A binder for this four-helix bundle protein from Prosthecochloris faces a mixed surface, with aromatic and aliphatic patches lying among acidic, basic and polar side chains. It has to cover the greasy parts without stranding the polar ones.

Target: MGQVRPYQYSFEGLDVWHNARKLVLEIYRLTDGFPDSERYGLTSQVRRAVVSVVSNIAEGSARKNKKDQGHFYQMAYSSLMEVAYQLILSVDLGFMDASIHDQLKLNISEISNKLNALYRSCY

Starting design, a 64-residue minibinder: DEERDKKFDEIDELSEEKEEIFDEIEEILKNNGKSPEGKAEIYKKLKEVQEINKKIHAIQRSID

In silico complex, binder last:
């Protein structure tokens, strides 16, 4: 017999939100290994960008207006691309291993596909 | 309403500006990314991205 929580947010039913949340955790873990000189540079920037992905998905799911939902999902996609660029840069600068980056690219591609589907559903 | 549409339009324009900066970073990576000069330019452009993100954040807060 399952337990029902008193409060469930609209985004908790979205696979893409859960995928993005997992990506946040992975980015925080991986950037812990970045040089201290990046604390207020690339480390903070990529962390801010990946949190923005999750935040914009959550915001879009809470909006009743489909146009507003679409705008927030578009902003989530923009933030995801920012993460993708910053990870490429992290590899090129020697902060991240290429094989770990390859795994993250698959996760990002999955999130990207689900965001595009979600955006199209607002149309 | 028109005011909200304008704010989303501003965010879109700023997002396009960010995309242009990332395209510039990609070109630096291809041509000069390992040199000290290339890295310095990349970090300068990352700072420009951060300033754009601050503007986007401010506009987003005003939509509520």
């Amino acid at each position: 017999m399952g337990q029902v929580r008193p409060y469930q947010y609209s985004f908790e039913g979205l696979d893409v939100w859960h995928n993005a949340r997992k990506l946040v955790l992975e980015i925080y873990r991986l950037t812990d290994g970045f040089p201290d000189s990046e604390r207020y540079g690339l480390t903070s920037q990529v962390r801010r960008a990946v949190v923005s992905v999750v935040s914009n998905i959550a915001e879009g799911s809470a909006r009743k207006n489909k146009k507003d939902q679409g705008h927030f999902y578009q902003m989530a996609y923009s933030s995801l691309m920012e993460v993708a660029y910053q990870l490429i840069l992290s590899v090129d600068l020697g902060f991240m291993d290429a094989s770990i980056h390859d795994q993250l690219k698959l996760n990002i591609s999955e999130i990207s596909n689900k965001l595009n589907a979600l955006y199209r559903s607002c149309y | 309403d028109e005011e909200r549409d304008k704010k989303f339009d501003e965010i879109d324009e700023l997002s396009e500006e960010k995309e242009e900066i990332f395209d510039e970073i990609e070109e630096i990576l291809k041509n000069n990314g390992k040199s000290p000069e290339g890295k310095a330019e990349i970090y300068k452009k990352l700072k420009e991205v951060q300033e754009i993100n601050k503007k986007i954040h401010a506009i987003q807060r005003s939509i509520d």

All structures and outcomes here are computed, and real binding may differ. Each round edits the working design, the best so far, and is compared with it. Residues are the binder's unless marked as the target's.

## Round 1

Q: What does F8Y do in the first helix?

A: It is predicted to weaken binding. F8 rests against target H71, F72 and M75, whereas the tyrosine variant cannot be placed reliably. The added hydroxyl may fit this largely nonpolar patch poorly.

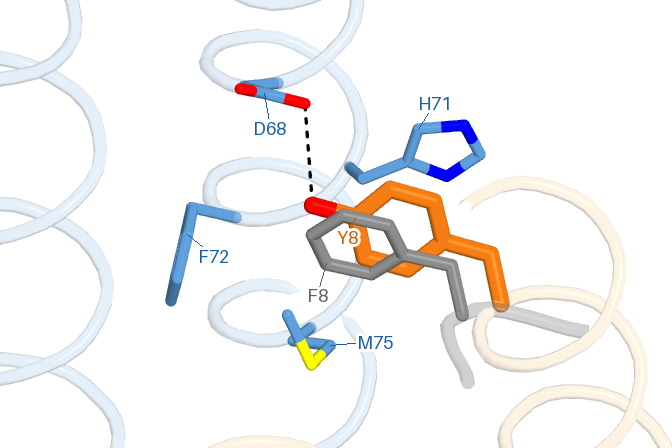
F8Y beside target H71, F72 and M75, with the old side chain gray, the new one orange and target residues blue. The close-ups each come from a single predicted structure, whose polar contacts are dashed; a bond that most other predictions lack is treated as absent in the text.

## Round 2

Q: How does F8Q+K47E fare?

A: Predicted binding weakens greatly, and the binder's position becomes uncertain. K47 has no lasting target contact, so losing the aromatic ring is the likelier cause, though the edits are not separated.

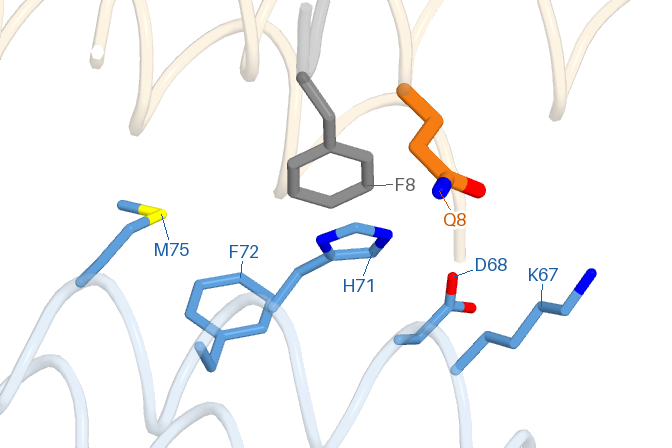
F8Q near target H71, F72 and M75.

## Round 3

Q: What about R4L+F8L+K39R?

A: The trio is predicted to weaken binding sharply, again with no dependable placement. It removes R4's salt bridge to target D68, shrinks F8 and alters K39, which lies against target L93. Any of these could contribute.

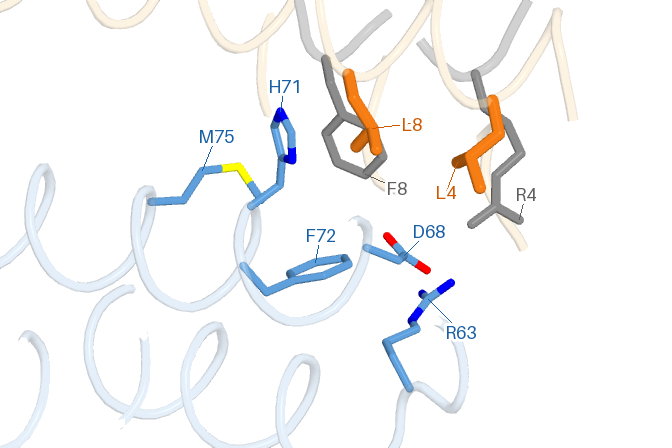
R4L and F8L near target D68, H71 and F72.

## Round 4

Q: What follows from K54E in the second helix?

A: It is predicted to strengthen binding and joins the working design. K54 has no stable partner, while E54 grazes target R48. An acid probably suits that positive neighborhood better than lysine does.

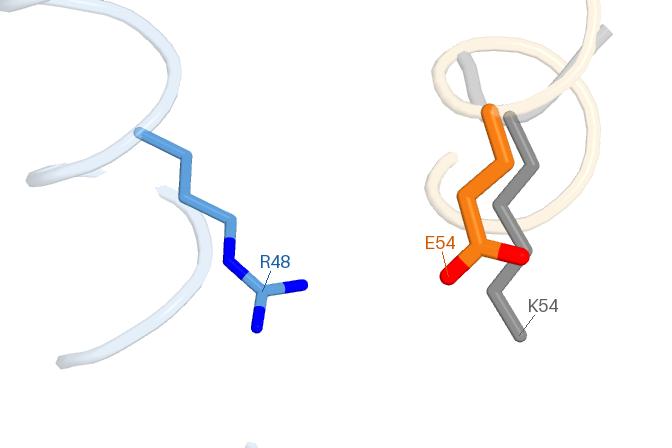
K54E beside target R48.

## Round 5

Q: How does F8Y+V49A compare?

A: Modelled binding is much weaker, and no convincing arrangement emerges. V49 only brushes target Q45 and E82. Trimming it may compound the cost already seen for tyrosine at position 8.

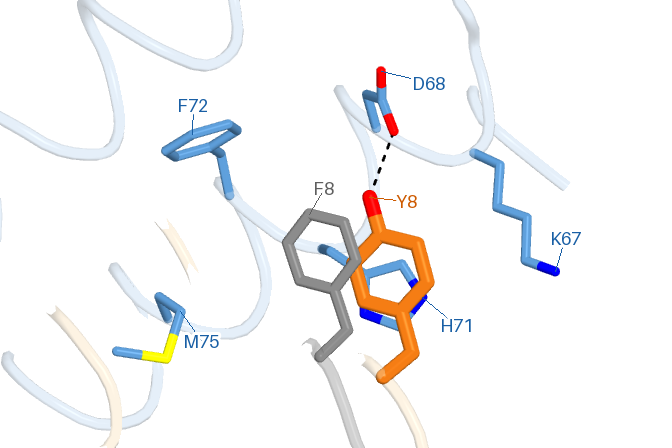
F8Y near target H71, F72 and M75.

## Round 6

Q: What does Q50S+N53R bring?

A: The pair is predicted to weaken binding greatly. Beforehand, N53 hydrogen-bonds to target E82 and Q50 skims target Q45 and R48. The variant's placement is too uncertain for its contacts to explain why.

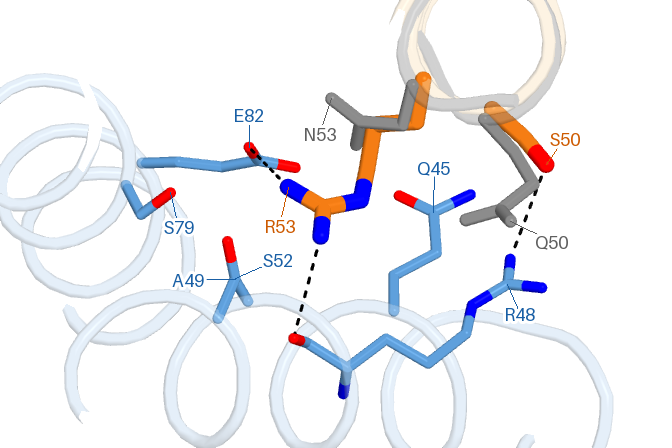
Q50S and N53R near target Q45, R48 and E82.

## Round 7

Q: What happens with L29T+I42Y?

A: A large weakening of binding is predicted. T29 keeps target L89 but loses target D92. Y42 adds target L93 to its contact with that same leucine, which L46 no longer touches. Two more polar side chains may disturb this hydrophobic cluster.

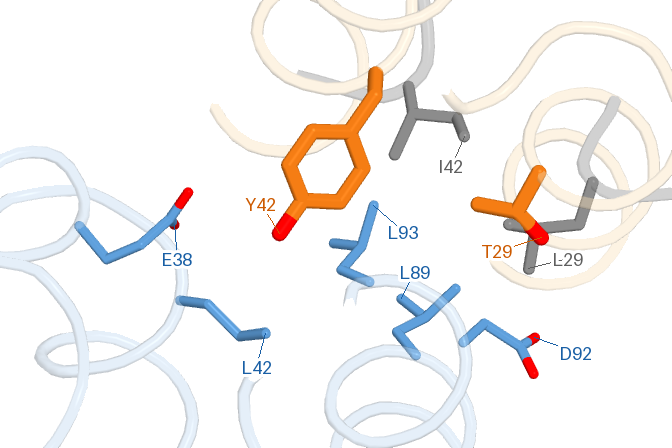
L29T and I42Y near target L89, D92 and L93.

## Round 8

Q: And S15L+Q50S?

A: They are predicted to weaken binding. L15 reaches target Q74 and M75, where serine merely grazes target S78, and S50 loses a faint contact with target Q45. Although hydrogen bonds appear elsewhere, F8, F22 and L29 each lose a packing partner, perhaps outweighing the gains.

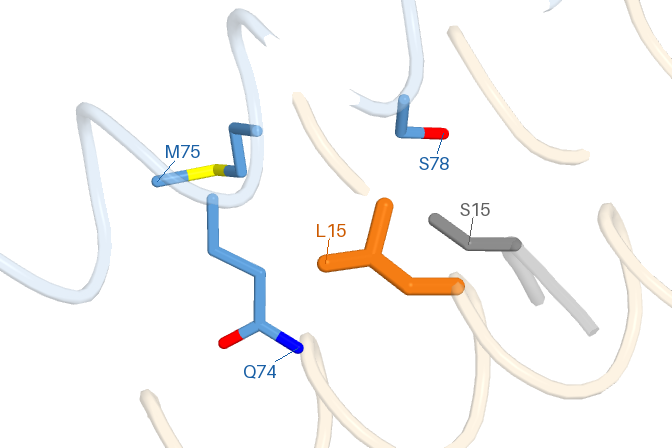
S15L beside target Q74, M75 and S78.

## Round 9

Q: What is the effect of Q50S+H57D?

A: Predicted binding strengthens, and both edits are kept. D57 forms a salt bridge with target R48, where histidine has no regular partner, and N53 gains a hydrogen bond to that arginine. S50 only brushes target Q45, so charge pairing is a plausible but unisolated cause.

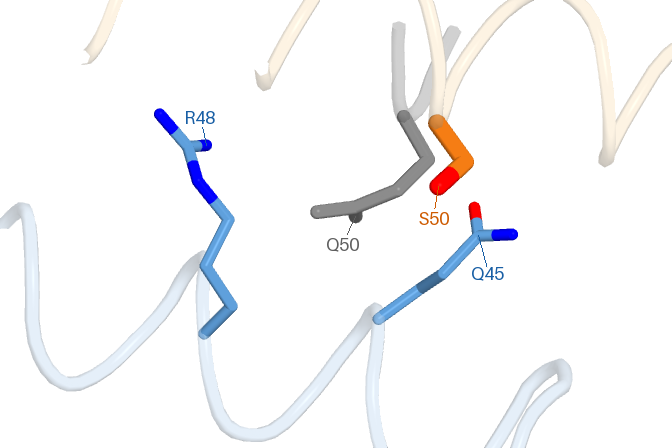
Q50S near target Q45 and R48.

## Round 10

Q: Where does N53R+Q60A+S62T lead?

A: It is predicted to strengthen binding greatly, and all three edits carry forward. The binder shifts. In place of asparagine's hydrogen bonds to target R48 and E82, R53 makes a salt bridge with E82, bonds to the backbone of target Q45 and lies along target R48, A49 and S52.

A60 gives up a hydrogen bond to target N56 but nestles against target F72 as well as M75. Position 62 stays uninvolved. Since round 6 also includes N53R, its value probably depends on its neighbors.

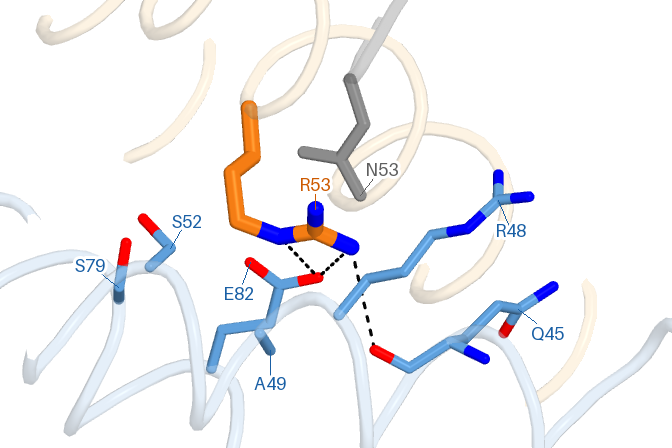
N53R among target Q45, R48, A49, S52 and E82.

## Round 11

Q: What does D57S+A60R do?

A: Binding is predicted to weaken substantially. Since the shift, D57 hydrogen-bonds to target S52 and N56, and serine loses both. R60 gains polar links to target S55, N56 and E59 but leaves target M75. New bonds apparently need not repay lost ones.

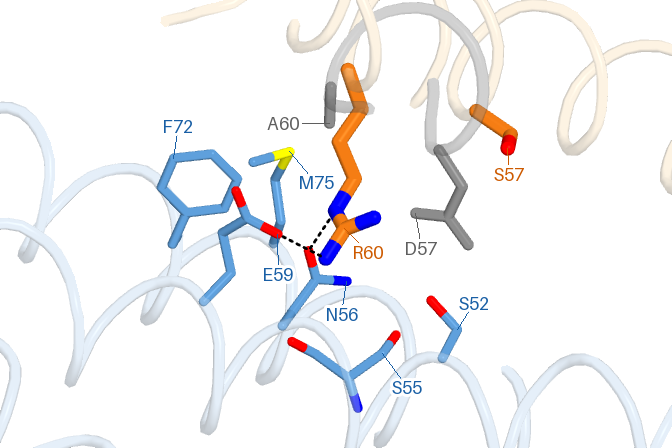
D57S and A60R near target S52, N56, E59 and M75.

## Round 12

Q: How does R53Q fare alone?

A: It is predicted to weaken binding. Glutamine just grazes target S79 and E82, losing arginine's salt bridge, backbone bond and packing, while A60 loses its contacts too. Arginine's length and charge both seem useful here.

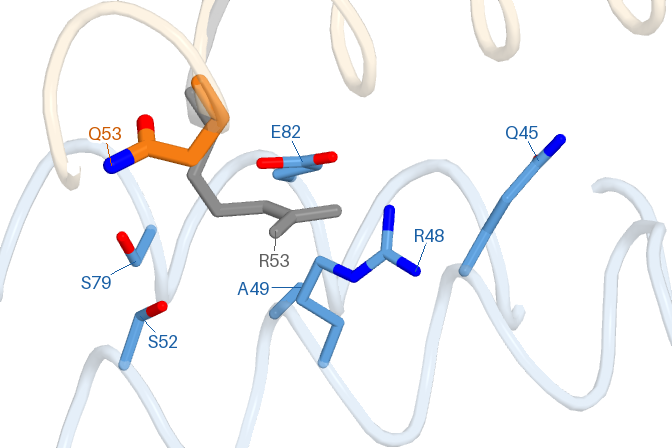
R53Q near target Q45, S79 and E82.

## Round 13

Q: What comes of I42F+Y43F+D57Y?

A: Expected binding weakens. F42 adds target Y85 and I88 to its contacts, but F43 loses the hydrogen bond to target E38 and retains only target L89. Y57 has no lasting partner. The lost polar bonds may outweigh the extra packing.

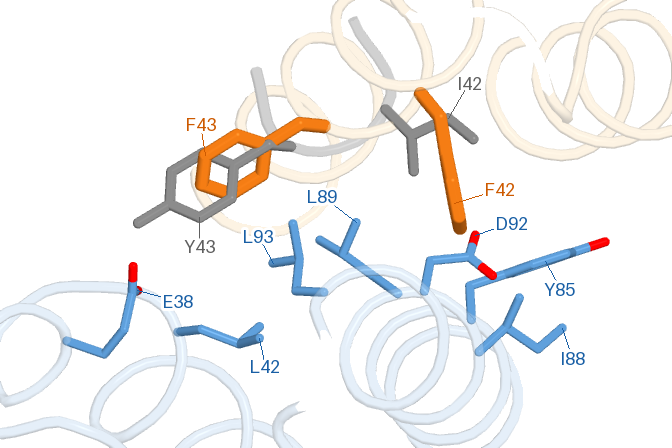
I42F and Y43F near target E38, Y85, I88 and L89.

## Round 14

Q: What about Y43F by itself?

A: This too is predicted to weaken binding. The ring still meets target L42 and L89 but loses target E38 and L93. The hydroxyl probably anchors it by bonding to that glutamate.

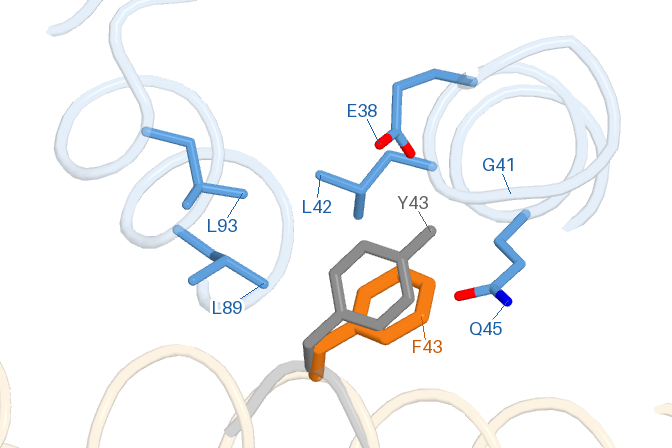
Y43F near target E38, L42, L89 and L93.

## Round 15

Q: What does K18Y+K34R+K39N change?

A: Predicted binding is about level, so the working design stands. Y18 replaces a salt bridge to target E82 with a hydrogen bond. R34, in the loop, touches target D92 without lysine's salt bridge, and N39 trades that aspartate for target L89. Gains and losses may cancel.

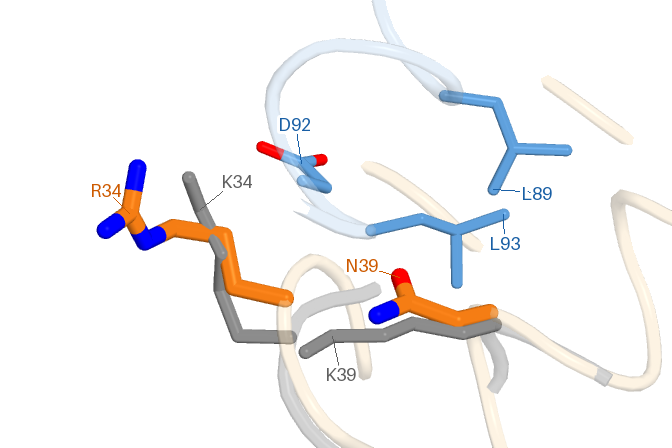
K34R and K39N near target L89, D92 and L93.

## Round 16

Q: What results from L46Y+D64E?

A: The pair is predicted to weaken binding severely. Y46 keeps target Q86 and L89 but loses target Y85, as does E26. At the chain's end, E64 loses a backbone hydrogen bond to target R63. Tyrosine may be too bulky here, though neither edit is tested alone.

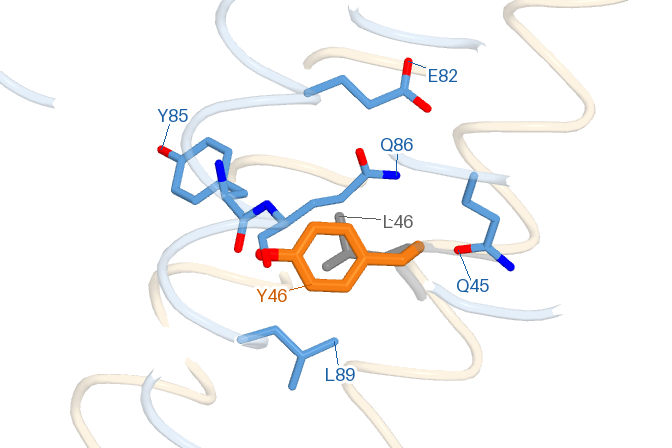
L46Y near target Y85, Q86 and L89.

## What the target wants

The best design comes from round 10. It carries Q50S+N53R+K54E+H57D+Q60A+S62T and is predicted to bind far more strongly than the start.

Final design: DEERDKKFDEIDELSEEKEEIFDEIEEILKNNGKSPEGKAEIYKKLKEVSEIREKIDAIARTID

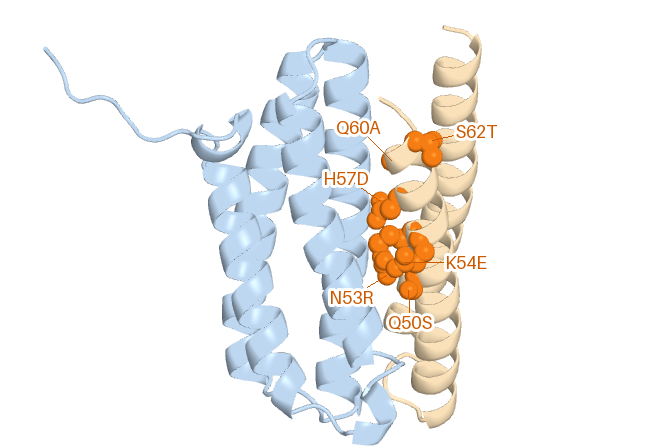
The final complex, with the target pale blue, the binder pale orange and side chains that differ from the start as orange spheres.

The predictions favor nonpolar packing toward both ends of the interface. At one, phenylalanine at position 8 meets target H71 and F72, with a small A60 against target F72 and M75. At the other, aliphatic L29, I42 and L46 cover target Y85, I88 and L89, beside a tyrosine at 43 that bonds to target E38.

Between them, the predictions favor matched polar groups: arginine at 53 for target E82, glutamate at 54 for target R48, and aspartate at 57 for target S52 and N56. The arginine appears to need the right surroundings, and the lysines at 18, 34 and 39 seem more flexible choices.

The predictions argue against replacing F8, shortening R53 or removing Y43's hydroxyl. Larger side chains at 42, 46 and 60 also look risky, although those are tried only alongside other edits.